# Fitting a minibinder to Nesprin-1-like

The binder covers a long helical face of Nesprin-1-like, from Euteleostomi, where leucines, valines and tryptophans form a hydrophobic stripe with charged residues alongside.

Target: METLQGVNHTWAHLDHLVGQLKLSLSSVLDQWTLYRGASEEINARLMEGRYSVSRLRLLTGSLEAVQLQVQSLQELQEDLEKQESSVRRFGAVTHQLLKESHPSLSDSLNNSLQDVNARWTGLLEEISERRRSSEALLQLWQRYKHLHEESCSGMRLQEDAMQRLVNSCSEEISDDEVNVWIQESS

Starting binder, 63 residues: DDDDDDDDDDDAEEAIEKAIEKIDRKQKRYGAAIILLAANGDYKGAMELKREFIEAIEDVLSV

All structures and outcomes here are computed predictions, not assay measurements. Each design modifies the incumbent, the best binder so far.

## Design 1: K44A and M47Y

Would swapping the starting binder for this variant improve binding?

Result: Yes, a predicted improvement, and it becomes the incumbent. In the binder's second helix, Met47 touches only target Val7. The larger Tyr47 also reaches target Glu2 and Thr10 and hydrogen-bonds to the backbone of Gly6 and Val7. Binder Ala44 merely grazes target Glu2, though neither replacement is tested alone.

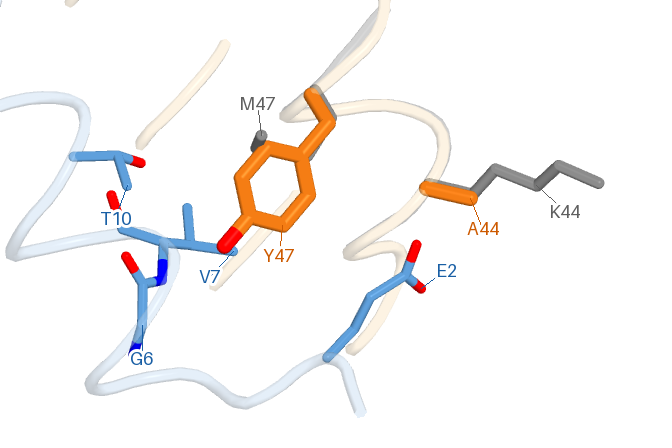
M47Y and K44A (old side chains gray, new orange) beside target Glu2, Gly6, Val7 and Thr10 (blue). In every panel, a dashed line is a polar contact in that particular model; the discussion ignores those that don't recur across predictions.

## Design 2: I20L and Y30L

Is this pair a gain or a loss for binding?

Result: A large predicted loss. In the incumbent's first helix, Ile20 rests against target Leu25 and Ser26, while Tyr30 brushes target Trp11. The variant has no reliable placement, so contacts cannot explain the loss.

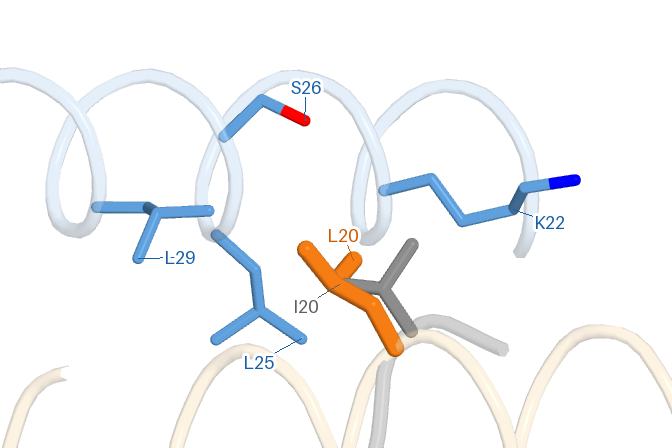
I20L beside target Lys22, Leu25, Ser26 and Leu29.

## Design 3: A38I

Up, down or flat: how does A38I affect binding?

Result: Sharply down, in the prediction. Binder Ala38, in the first helix, sits against target Val7. Isoleucine adds bulk, but the variant's binding position is uncertain and the cause stays open.

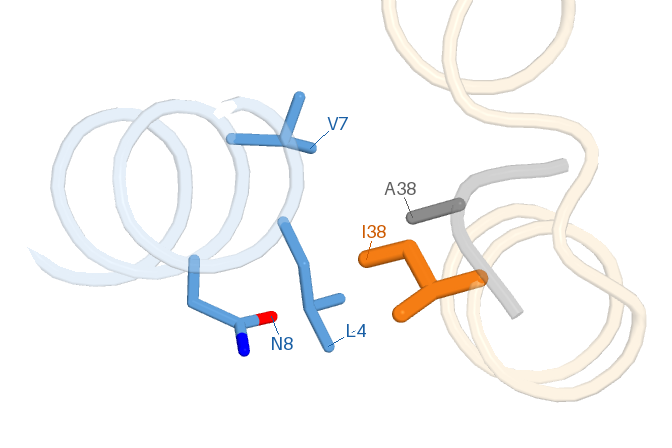
A38I beside target Leu4, Val7 and Asn8.

## Design 4: A44Y and A46F

Do these replacements reduce the binder's hold?

Result: Yes, the predicted hold is reduced. Binder Tyr44 finds no steady partner. Binder Phe46 covers target Val7 and Thr10, where alanine only grazes Val7, but binder Tyr47 loses its packing on both, suggesting that the rings compete. Binder Gln27 also loses a backbone hydrogen bond to target Asp15.

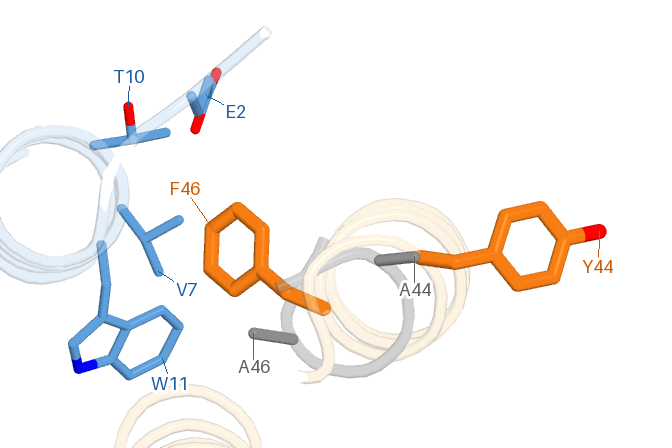
A46F and A44Y beside target Glu2, Val7, Thr10 and Trp11.

## Design 5: Q27Y and K50R

Would this pair improve on the incumbent?

Result: No, a major predicted setback. Binder Gln27 hydrogen-bonds to target Asp15 and Lys22, and binder Lys50 lies against target Leu14. Tyrosine may fit that polar network poorly, but with paired replacements and no dependable structure, this is conjecture.

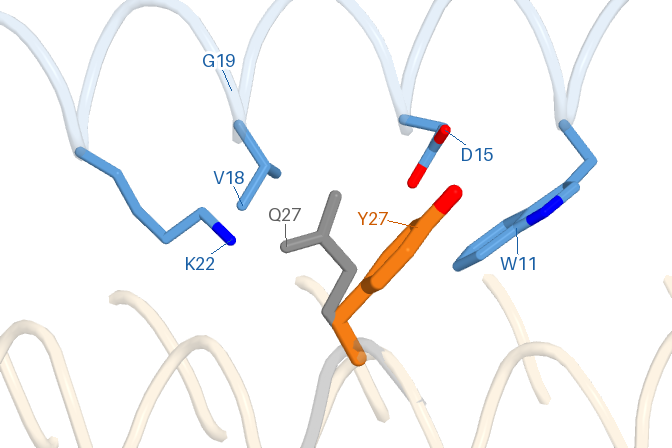
Q27Y overlaid on the incumbent's pose, beside target Asp15, Val18 and Lys22.

## Design 6: D5Y and Y47K

Does this variant bring a gain or a loss?

Result: A loss, as modelled. Binder position 5 makes no lasting contact either way. Binder Lys47 only brushes target Glu2, giving up tyrosine's packing and backbone hydrogen bonds, which probably explains the decline.

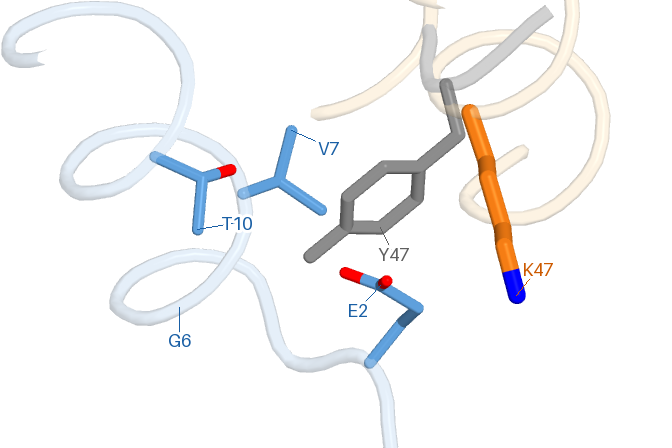
Y47K beside target Glu2, Gly6, Val7 and Thr10.

## Design 7: D24Q and A44N

Is binding up, down or flat with this pair?

Result: Predicted binding is far down. Neutral glutamine cannot keep the salt bridge from binder Asp24 to target Lys22, while binder Ala44 has little contact to lose. The charge may matter, but the variant cannot be placed reliably.

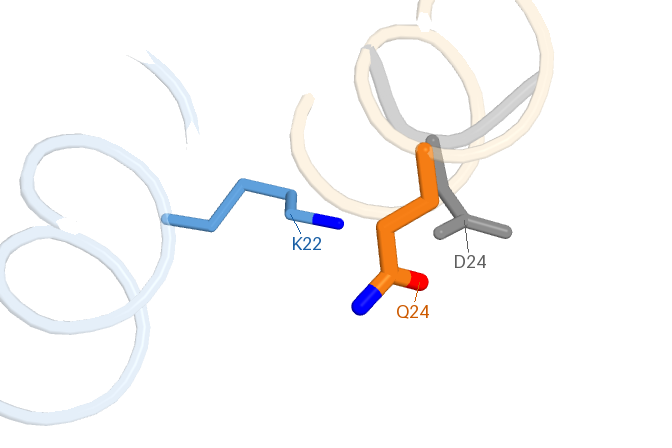
D24Q overlaid on the incumbent's pose, beside target Lys22.

## Design 8: D24E

Does D24E loosen the binder's hold?

Result: Yes, the computed hold is greatly reduced. Glutamate keeps the charge but is one carbon longer, and no trustworthy complex emerges. The pairing with target Lys22 may therefore depend on aspartate's length as well as its charge.

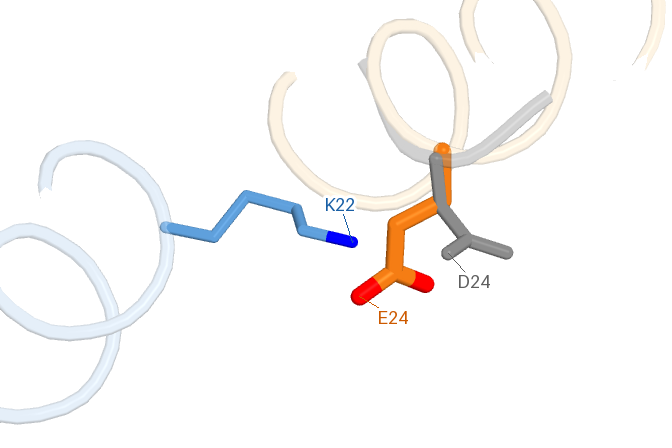
D24E overlaid on the incumbent's pose, beside target Lys22.

## Design 9: Q27I and Y43F

Would trading the incumbent for this variant help?

Result: No, a large setback is predicted. Isoleucine cannot form binder Gln27's side-chain hydrogen bonds. Phenylalanine removes the hydroxyl of binder Tyr43, which covers target Glu2, Thr3, Leu4 and Val7. The bound arrangement is uncertain, and either change could be responsible.

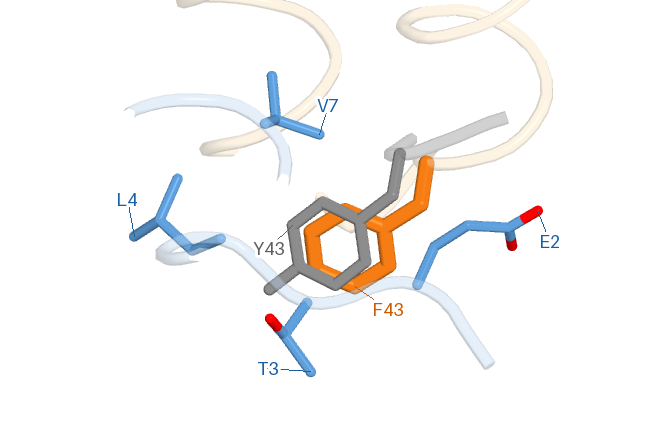
Y43F beside target Glu2, Thr3, Leu4 and Val7.

## Design 10: D10L and Y43P

Would you call this pair a gain or a loss?

Result: A heavy predicted loss. Binder Asp10 only skims target Arg36, whereas proline removes binder Tyr43's ring and could distort the second helix. No reliable structure is available to confirm this.

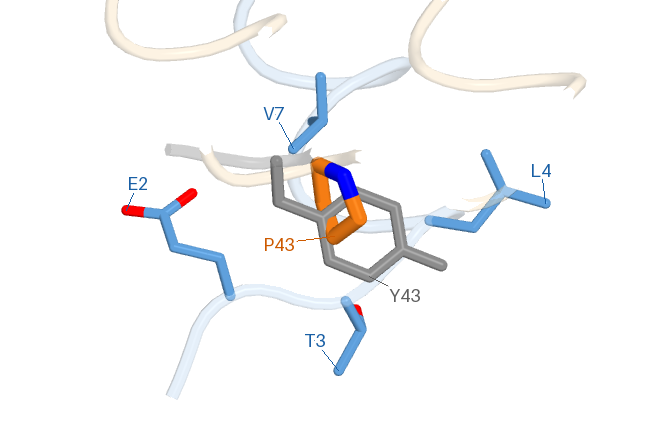
Y43P beside target Glu2, Thr3, Leu4 and Val7.

## Design 11: K50M

Up, down or flat: where does K50M take binding?

Result: Up, by prediction, giving a new incumbent. Binder Lys50 meets only target Leu14, while methionine also reaches Val7, Thr10 and Trp11. A flexible, uncharged chain appears to suit this largely hydrophobic patch.

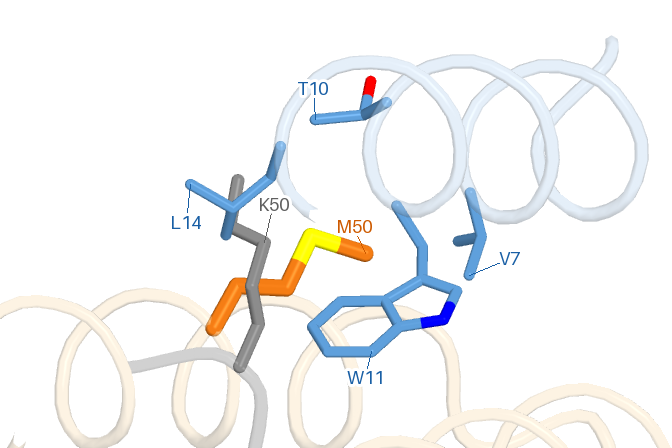
K50M beside target Val7, Thr10, Trp11 and Leu14.

## Design 12: M50I

Does M50I reduce the binder's grip?

Result: Yes, the modelled grip weakens. Isoleucine keeps target Thr10 and Trp11 but loses Val7 and Leu14. Being hydrophobic seems insufficient when a shorter, branched chain cannot span the patch.

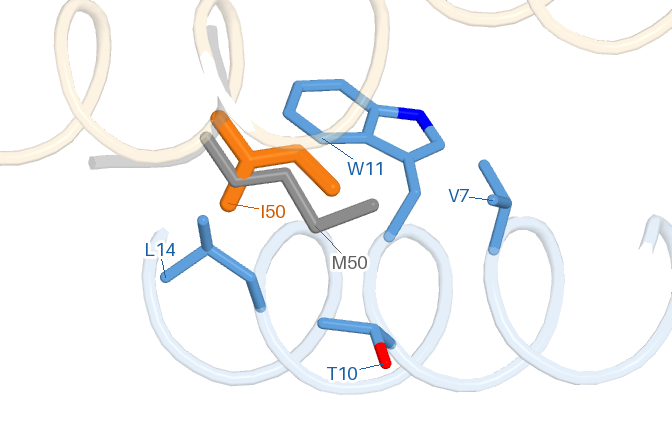
M50I beside target Val7, Thr10, Trp11 and Leu14.

## Design 13: A38I and S62G

Would adopting this pair improve the binder?

Result: No, the predicted change is lateral, and the incumbent stays. Binder Ile38 touches target Val7 as alanine does, while binder Met50 loses that contact. Binder loop position 62 stays free of the target. Isoleucine is thus tolerated here, unlike in design 3, a difference the contacts do not explain.

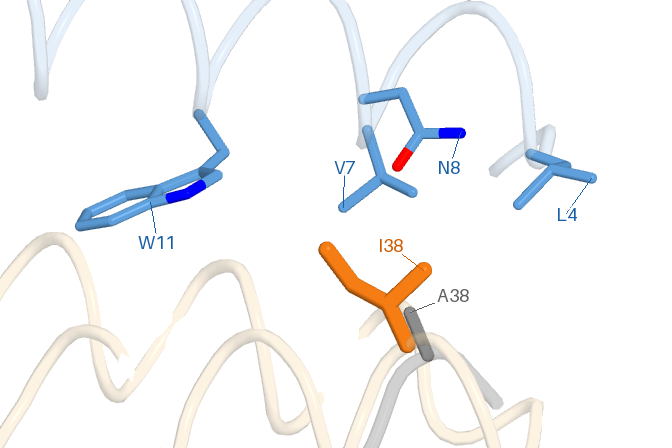
A38I beside target Leu4, Val7, Asn8 and Trp11.

## Design 14: E13I and I16L

Do these replacements amount to a gain or a loss?

Result: A predicted gain, and both are kept. Binder Ile13 gives up glutamate's hydrogen bond to target Thr33 and salt bridge to Arg36, but lies against Leu29, Trp32 and Arg36. Binder Leu16 keeps target Val28 and trades Leu25 for Leu29 and Trp32. Binder Asp9 also gains contact with target Tyr35 and Arg36. Nonpolar packing apparently outweighs the lost polar bonds.

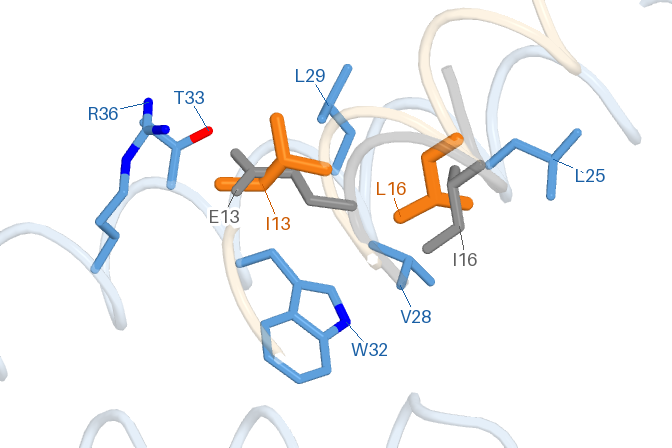
E13I and I16L beside target Val28, Leu29, Trp32 and Arg36.

## Design 15: G31K and I54V

Does binding go up, go down or stay flat?

Result: About flat, as computed, so neither is kept. Binder Lys31 leans on target Trp11, which glycine hardly reaches, and binder Val54 retains target Leu14. Lost packing on target Lys22 and Val7 elsewhere may offset any benefit.

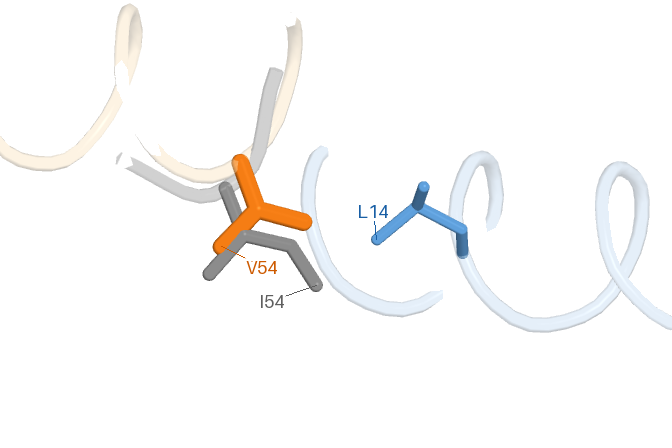
I54V beside target Leu14.

## Design 16: D9V and A12I

Does this pair reduce the binder's hold?

Result: No, the predicted hold becomes firmer, and this is the new incumbent. Binder position 9 still meets target Trp32, Tyr35 and Arg36, and position 12 still meets target Trp32. Unchanged partners leave the gain unexplained, though more hydrophobic side chains may cover these aromatic rings better.

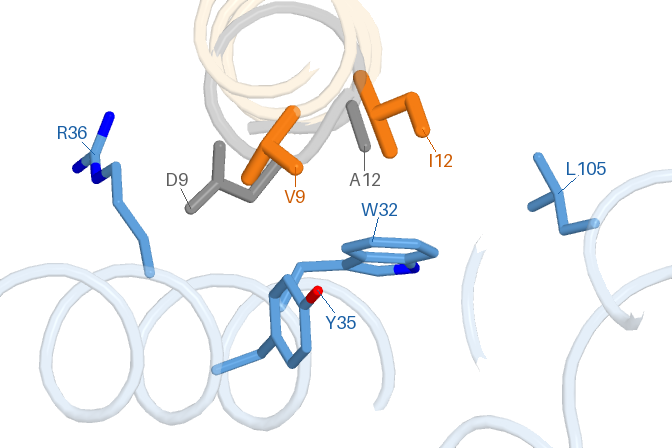
D9V and A12I beside target Trp32, Tyr35, Arg36 and Leu105.

## Design 17: A46L and M50I

Would swapping the incumbent for this variant improve binding?

Result: No, a large predicted setback. Binder Leu46 touches target Val7 just as alanine does, while binder Ile50 retains only target Trp11. Binder Gln27, Ala38 and Tyr43 also lose contacts. This echoes design 12, and the bulkier leucine may add to the disruption.

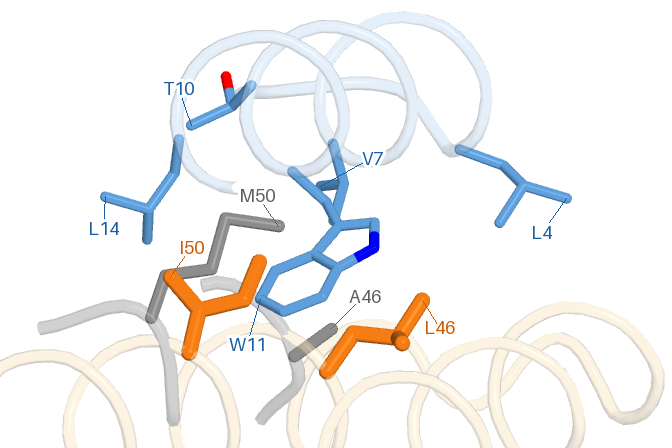
M50I and A46L beside target Val7, Thr10, Trp11 and Leu14.

## The resulting binder

Design 16 is the best overall. It carries D9V, A12I, E13I, I16L, K44A, M47Y and K50M, has a confidently modelled interface, and is predicted to bind far better than the start.

Final sequence: DDDDDDDDVDDIIEALEKAIEKIDRKQKRYGAAIILLAANGDYAGAYELMREFIEAIEDVLSV

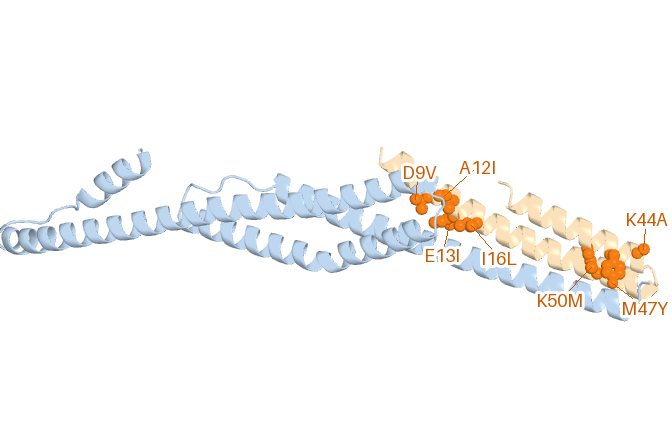
The final complex, with the target pale blue, the binder pale orange and side chains that differ from the start as orange spheres.

## What this target wants

The predictions favor hydrophobic coverage at both ends of the site, with a polar center. Around target Leu29 and Trp32, they prefer aliphatic binder residues: Val9 with Ile12, and Ile13 with Leu16, tested only as pairs. From target Glu2 to Leu14, they favor binder tyrosines at 43 and 47 and a long, flexible methionine at 50. In between, they favor keeping binder Asp24 and Gln27 opposite target Lys22 and Asp15.

They disfavor glutamate at binder position 24 and isoleucine at 50. Paired replacements also caution against bulk at 46, lysine at 47, proline at 43 and hydrophobic residues at 27. On this surface, a side chain's reach and shape appear to matter alongside its chemistry.